# Substitution trials on a nanobody against a single-stranded DNA-binding protein

Target, the single-stranded DNA-binding protein from Cellulosilyticum: MNQVNLMGNVTRDLELKESATHHKYVQFVLAVNPIGSKDRSADFINMVAFGTQAERLSSYVQKGTKLAVSGHLASESYVNKDGAQRTSTNVVIETFELVGKNKSKVKEEAVEA

Starting binder, a nanobody of 117 residues: QVQLQESGGGLVQAGGSLRLSCAASGSGENIPFRGWYRQAPGKQRELVAVIMFDYPEYADSVKGRFTISRDNAKNTVYLQMDSLRPEDTAVYYCNADTFGPEPEAYWGQGTQVTVSS

Predicted starting complex, target first:
């Protein structure tokens, strides 16, 4: 069983990226506040999404957007070409919802304010 | 350093099936992107399928006929090829790909698949 449910705020604007062989993804950090304190530092959770979900996230989500996320943990582990060990754990997003307001804040590349 | 080895290629008649395997060795315990590419004589290498953790994508030419899967315990990726056609004849290469600030790609040496009429 591997299931994660989080609610938090996106820490920076998203960038739709491509892997070395041109597969679309987004990778970002979700700030999740601990229960019981407004002033405590957030937990910063690594998030990833692929393909169509990555495109949707990059279209609807900007710095400060509040998300409710359902997904699962996935890890990577390998030694890169420089001999350095790379290890990380991400939440792979399965579903997301914008929380509360800001449905009108869809990013628009063709129309600038 | 990650090393990839393909196996399972060979000669098969049209309409037949073949399963390719790609084992990762060295230090490639869990790489996010694993895929299959192919190159026919006189053509450029083209994407066949990729699996990004557990999310697969396919080239249009193979949708519904090929299935990519991965077994993380064996550090192995499979390409099940069904309803094979002569135009599927190519050298098949497996690939592993990372993401993040320093993305890297790793390639196997290839395995020949030949589909006879």

The site lies mostly on the target's strands. The binder's CDR1 loop runs along target S75 to V79, CDR2 covers the area around target F50, and CDR3 reaches target S19 to T21, Y25 and K81. Numbering is sequential along each chain and follows no antibody scheme; residues are the binder's unless marked as the target's. All structures and outcomes here are computed, not measured, and may be mistaken.

## Trial 1: D to G at position 97, T to Y at 98, F to L at 99

In CDR3, D97 hydrogen-bonds to target S19, A20 and T21, T98 touches target Y78, and F99 rests against target Y25, Q27 and V48. When these substitutions are applied, contact with the target should weaken sharply. No reliable pose emerges, so contacts cannot assign a cause. The starting design remains the running best.

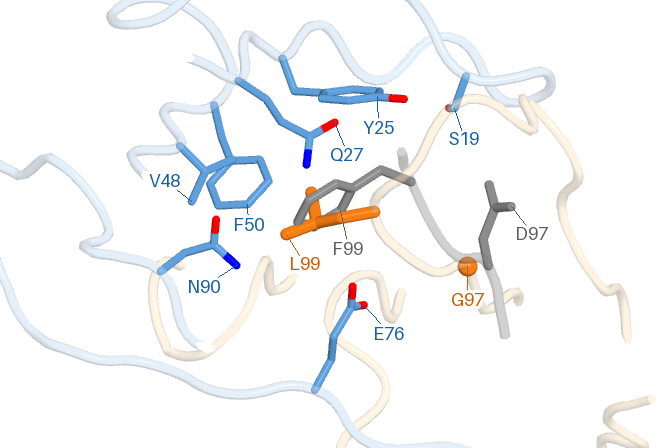
F to L at 99 and D to G at 97, old side chains gray and new orange, with target residues including S19, Y25 and F50 in blue. Here and below, any dashes link polar atoms that lie close in one sampled model; some don't hold up in repeat predictions, and the text doesn't count them.

## Trial 2: F to M at position 99

F99, lying against target Y25, Q27 and V48, now changes alone. Looking at this substitution, the predicted binding verdict is favorable. M99 keeps those partners and adds target F50, perhaps because a flexible, unbranched side chain follows this largely nonpolar surface better than a rigid ring. M99 enters the running best.

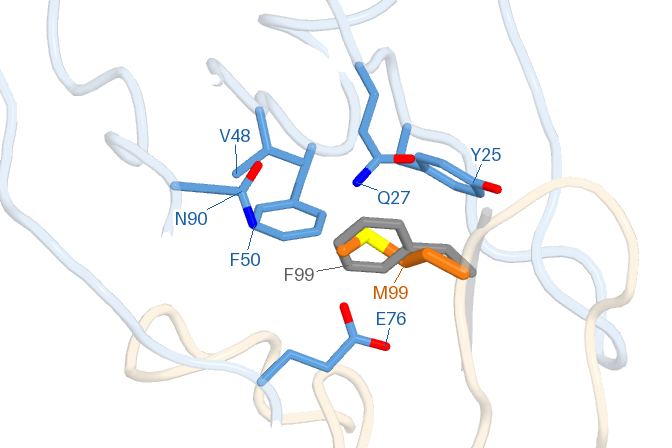
F to M at position 99, with target Y25, Q27, V48 and F50.

## Trial 3: D to E at position 97, E to S at 102, E to R at 104

Within CDR3, D97 hydrogen-bonds to target S19 and T21, E102 has no lasting partner, and E104 lies against target N80 and K81, bonding to the latter's backbone. Were the binder to take on these substitutions, the expected result would be weaker binding.

E97 keeps the hydrogen bonds, S102 stays free, and R104 moves to target V79. Losing the grip near the positive target K81 is a plausible cost, though not isolated here. None is kept.

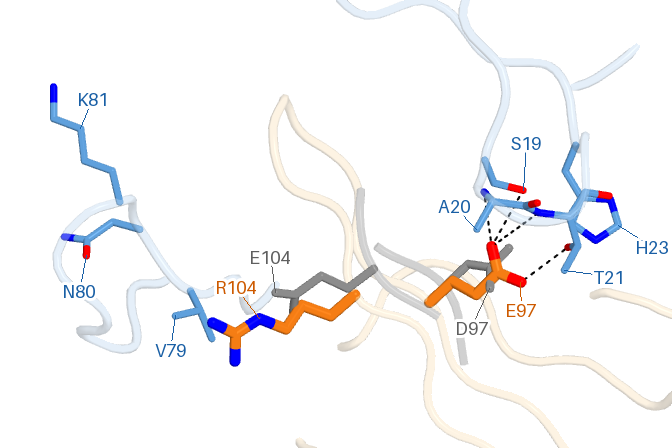
D to E at 97 and E to R at 104, with target S19, T21, V79 and K81.

## Trial 4: D to G at position 54

D54 in CDR2 touches and hydrogen-bonds to target H72. The modelled effect on binding, judged against the running best, is a reduction. G54 makes no lasting contact, and I31 and T98 both leave target Y78. The lost hydrogen bond, with nothing replacing it, probably contributes. D54 stays.

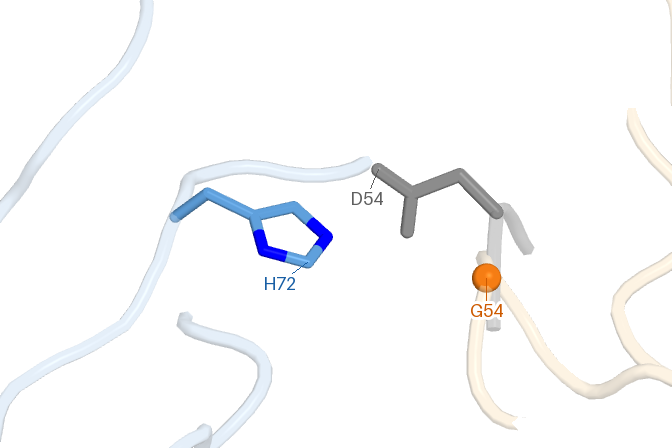
D to G at position 54, with target H72.

## Trial 5: P to K at position 32, V to N at 50, N to Q at 95

P32 in CDR1 meets target E76, V50 in CDR2 meets target H23, and N95 in CDR3 grazes target T21. The combined change is predicted to hurt binding badly.

K32 forms a salt bridge with target E76, and N50 and Q95 contact their predecessors' partners. However, the binder shifts, losing contacts at target S75, Y78 and V92, which may outweigh the new charge pair. All are dropped.

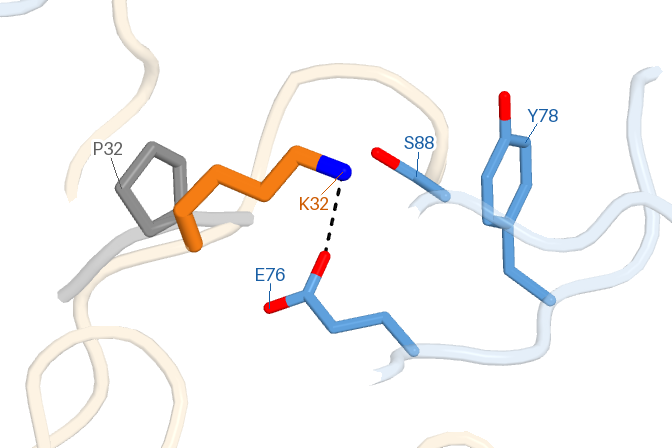
P to K at position 32, the old binder overlaid on the new pose, with target E76, Y78 and S88.

## Trial 6: Y to Q at position 106

Y106 in CDR3 leans on target K81 and hydrogen-bonds to its backbone. The substitution weakens predicted binding to the target. Q106 finds no stable partner, likely lacking the ring's reach and its flat surface for the lysine chain. Y106 stays.

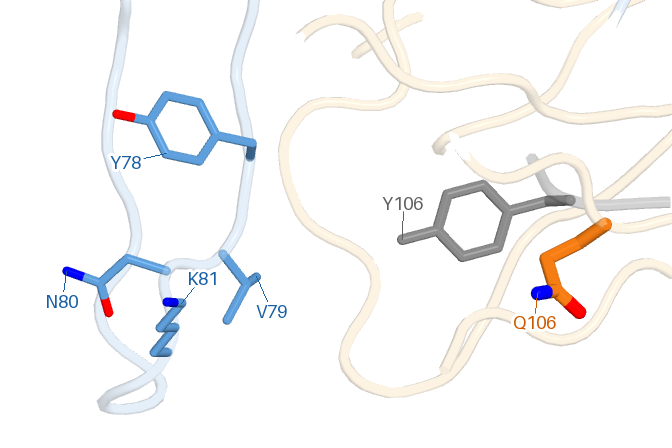
Y to Q at position 106, with target Y78 to K81.

## Trial 7: E to Q at position 104

E104 contacts target N80 and K81, including the lysine's backbone. When this substitution is applied, contact with the target should weaken. Q104 only brushes target A20. Since the side chains are similar in size, the negative charge may help hold this part of CDR3 near target K81. E104 stays.

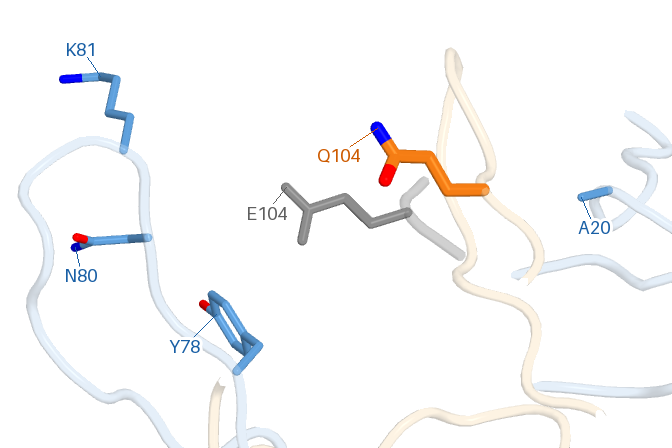
E to Q at position 104, with target A20, N80 and K81.

## Trial 8: P to E at position 32

P32 sits against target E76. For this substitution, the computed binding verdict is unfavorable. E32 hardly reaches that residue, the binder repositions, and I31 leaves target Y78. Repulsion between the glutamates is a reasonable guess. P32 stays.

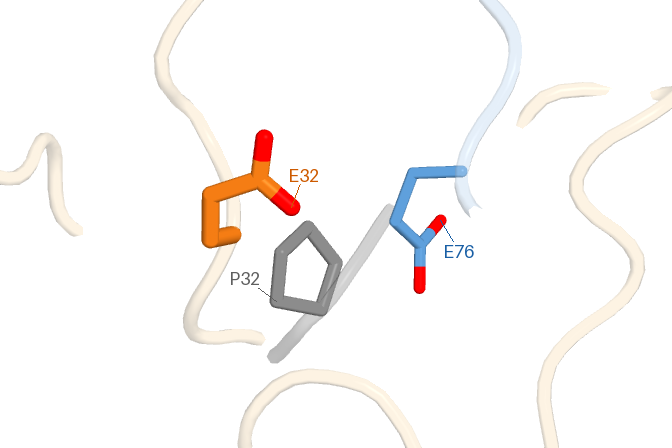
P to E at position 32, with target E76.

## Trial 9: G to T at position 28, F to I at 53, Y to R at 55, E to V at 104

G28 in CDR1 grazes target S77. In CDR2, F53 covers target F50, A74 to E76 and V92, while Y55 currently has no stable partner. E104 holds target N80 and K81. Were the binder to take on this set, the predicted result would be improved binding.

The pose moves, and T28 pairs backbone to backbone with target V79. I53 contacts target F50 and E76, and framework R70 gains a salt bridge to target E76. R55 and V104 merely skim target F50 and A20, respectively. The new polar bonds may offset the loss of E104, but no single substitution can be credited. All enter the running best.

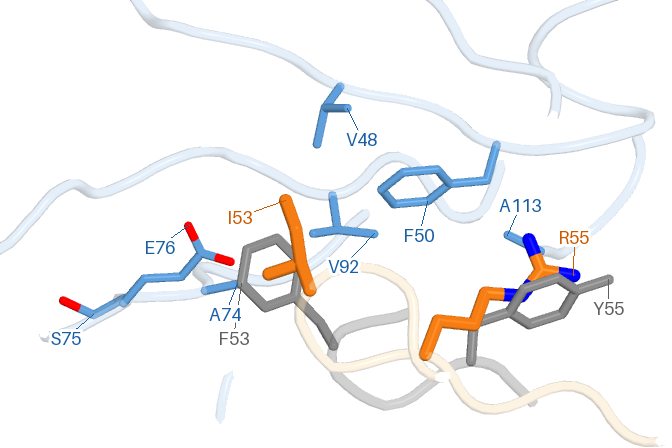
F to I at 53 and Y to R at 55, with target F50, E76 and V92.

## Trial 10: T to F at position 28, F to Y at 33, D to S at 54

T28 bonds to the target V79 backbone, F33 in CDR1 nestles among target S19, H23, Y25 and F50, and D54 bonds to target H72. The predicted effect on binding, against the running best, is a large reduction.

F28 spreads over target S77 to V79 and Q85 without the backbone pairing, Y33 loses target Y25, and S54 keeps the hydrogen bond. The binder shifts and the R70 salt bridge breaks, so the added packing apparently cannot cover the losses. None is kept.

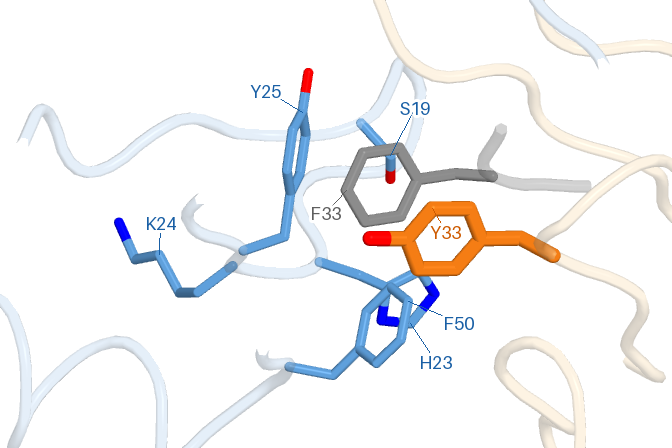
F to Y at position 33, with target S19, H23, Y25 and F50.

## Trial 11: D to G at position 54

The running best has changed since trial 4, but D54 still hydrogen-bonds to target H72. The change is expected to hurt binding severely. G54 has no lasting contact, again suggesting a cost to leaving that histidine unpartnered. D54 stays.

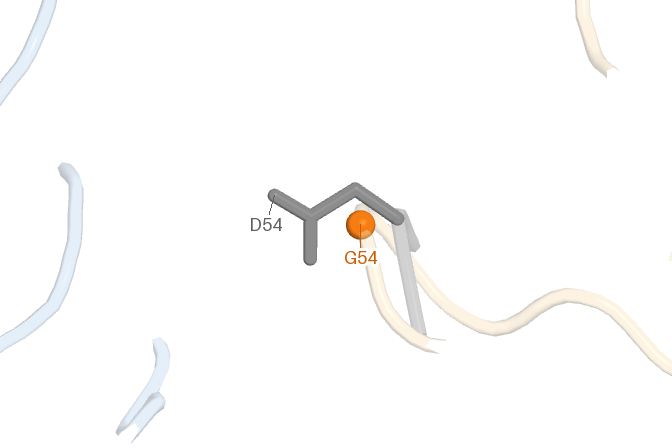
D to G at position 54, the old binder overlaid on the new pose, with no target residue near enough to draw.

## Trial 12: G to H at position 26

G26 in CDR1 lightly touches target V79. The substitution greatly weakens modelled binding. H26 finds no partner, and although N30 gains contacts with target S77 and Y78, T28 loses its backbone pairing with target V79. Glycine may permit the loop shape that this pairing needs. G26 stays.

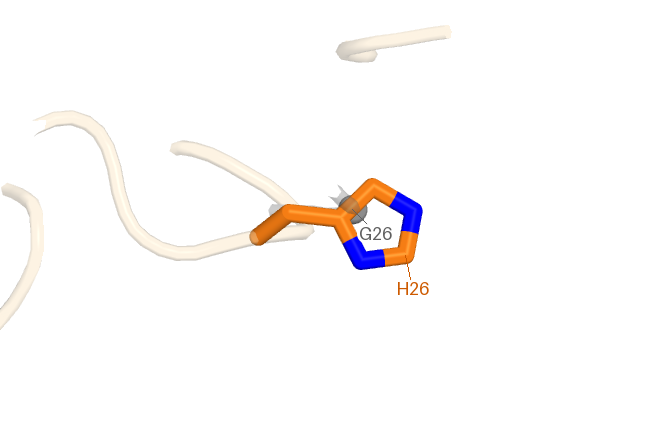
G to H at position 26, the old binder overlaid on the new pose, with no target residue in drawing range.

## Trial 13: E to W at position 29, F to W at 33, R to M at 55, G to W at 100

E29 in CDR1 touches target Y78, F33 sits among target S19, H23, Y25 and F50, R55 skims target F50, and the G100 backbone bonds to target Y25. When these substitutions are applied, contact with the target should weaken drastically. There is no trustworthy pose to inspect, so crowding by the tryptophans is only a guess. All are dropped.

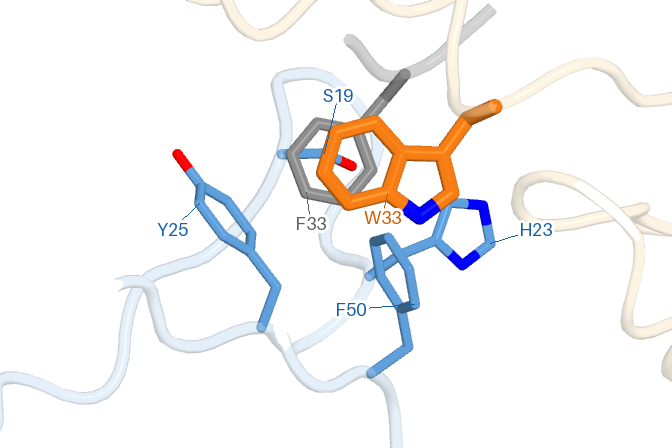
F to W at position 33, with target S19, H23, Y25 and F50.

## Trial 14: P to G at position 32

P32 by now only grazes target E76. Looking at this substitution, the predicted binding verdict is favorable. G32 makes no lasting contact; I53 gains target V48, while some packing at target A20, T21 and H23 disappears. These contacts do not clearly explain the gain, though glycine may let CDR1 relax without adding charge. G32 enters the running best.

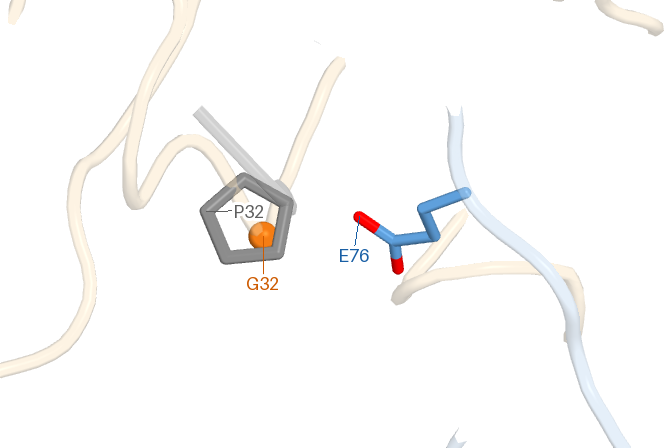
P to G at position 32, with target E76.

## Trial 15: P to D at position 101

P101 in CDR3 just reaches target K17. Were the binder to take on this substitution, the expected result would be essentially no change in binding. D101 forms a salt bridge with target K17 but sits near the negative target E15, so attraction and repulsion may cancel. P101 stays.

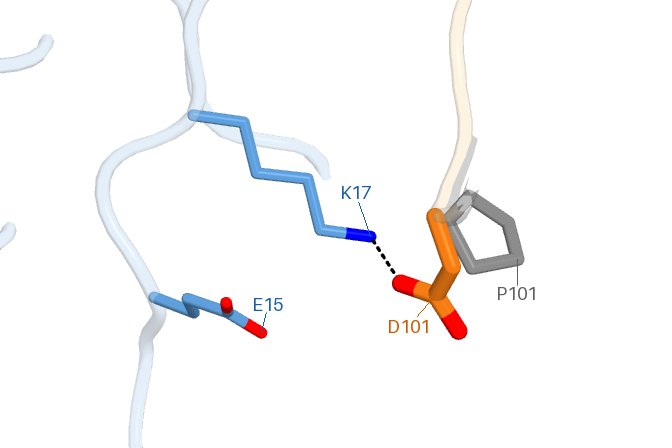
P to D at position 101, with target E15 and K17.

## Trial 16: F to Y at position 33, V to G at 50, D to N at 97

F33 contacts target S19, H23, Y25 and F50, V50 touches target H23, and D97 bonds to target S19 and T21. The computed effect on binding, judged against the running best, is a steep reduction.

Y33 and N97 keep only glancing contact near target T21, and G50 has none that lasts. Losing packing and hydrogen bonds together likely explains the drop, though the shares cannot be separated. None is kept.

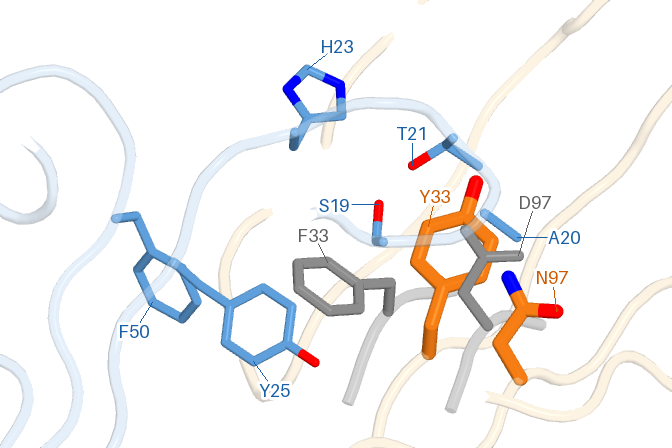
D to N at 97 and F to Y at 33, with target S19, T21, H23 and F50.

## Trial 17: S to G at position 27, D to I at 54, D to Y at 97, G to Q at 100

Each old residue makes hydrogen bonds: S27 to target V79, D54 to target H72, D97 to target S19 and T21, and G100 to target Y25. The change is predicted to hurt binding heavily. No dependable pose results, so the contacts offer no explanation, though disturbing so many polar anchors may be responsible. All are dropped.

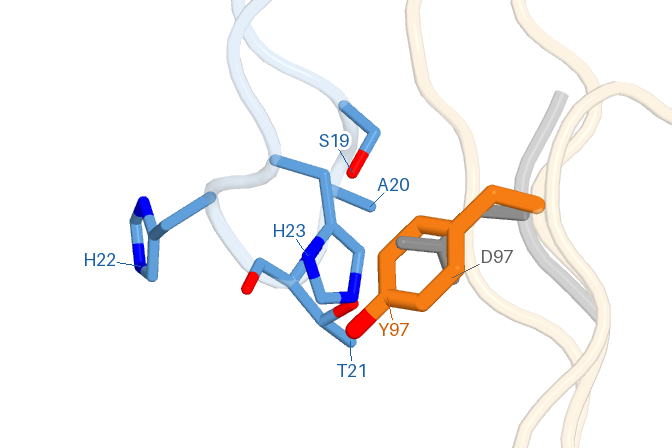
D to Y at position 97, the variant overlaid on the earlier pose, with target S19 to H23.

## Trial 18: D to G at position 54, P to I at 56, P to D at 101

D54 bonds to target H72, P56 in CDR2 has no stable partner, and P101 grazes target K17. Together, the substitutions strengthen predicted binding to the target.

G54 now hydrogen-bonds through its backbone to target H72 and E76. I56 stays off the target, and D101 again pairs with target K17 near E15. Alone, G54 was unfavorable on earlier designs and D101 was neutral. Removing P56 may therefore free the CDR2 backbone to take over the bonding, but this is not tested separately. All enter the running best.

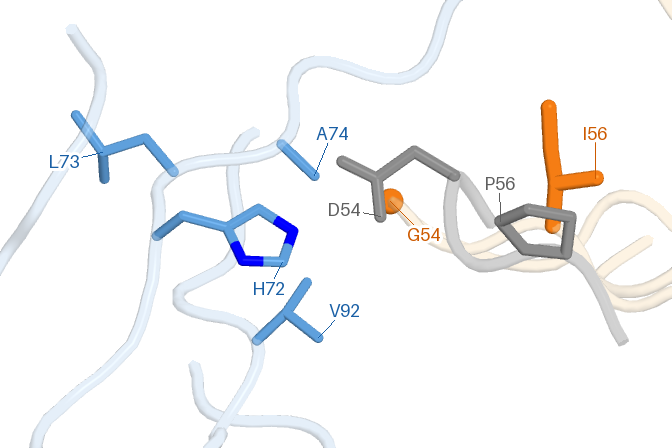
D to G at 54 and P to I at 56, with target H72, A74 and V92.

## Trial 19: D to E at position 97

D97 touches and hydrogen-bonds to target S19 and T21. When this substitution is applied, contact with the target should persist about unchanged. E97 preserves those bonds and adds one to the target A20 backbone, suggesting that the carboxylate matters more than side-chain length. D97 stays.

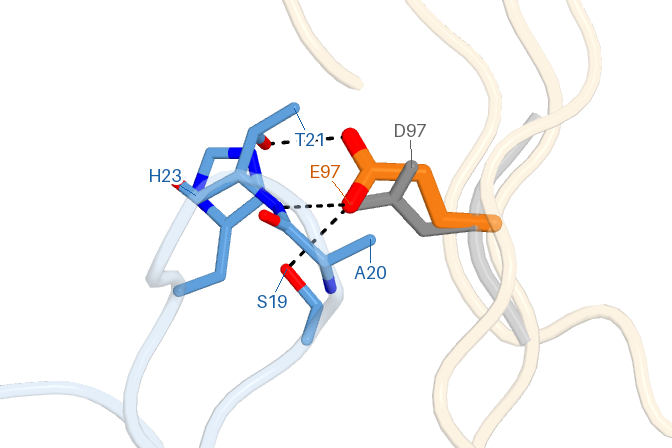
D to E at position 97, with target S19, A20 and T21.

## The resulting design

The best design overall comes from trial 18 and is predicted to bind far better than the start. It carries T28, G32, I53, G54, R55, I56, M99, D101 and V104, and its interface is modelled with confidence.

Final sequence: QVQLQESGGGLVQAGGSLRLSCAASGSTENIGFRGWYRQAPGKQRELVAVIMIGRIEYADSVKGRFTISRDNAKNTVYLQMDSLRPEDTAVYYCNADTMGDEPVAYWGQGTQVTVSS

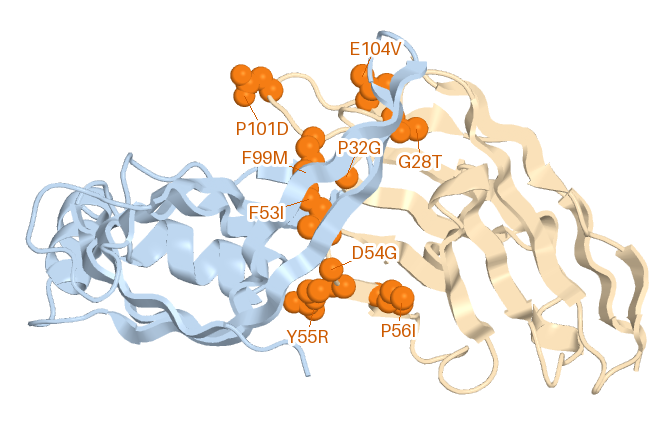
The whole final complex, target pale blue and binder pale orange, with side chains that differ from the start as orange spheres.

## What this target wants from a binder

The predictions favor a carboxylate at position 97, either D or E, to accept hydrogen bonds from target S19 and T21, with framework Y37 and W107 alongside. Around target F50 they favor nonpolar side chains: F33, M52, I53 and a flexible M99, with V50 against target H23.

Backbone bonds also carry the interface. T28 and E29 pair with target V79, in a loop that does better with glycine at 26 and 32, and G100 bonds to target Y25. Target H72 appears to need a hydrogen-bond partner, whether the D54 side chain or a suitably placed G54 backbone. The positive R70 complements target E76.

The predictions argue against histidine at 26, an acid at 32, and removing contacts at 54, 104 or 106 without compensation. Nonacidic residues at 97 and larger ones at 33 or 100 also look risky, although they appear only in combined substitutions. A new salt bridge is no guarantee of better predicted binding, especially with a like charge nearby.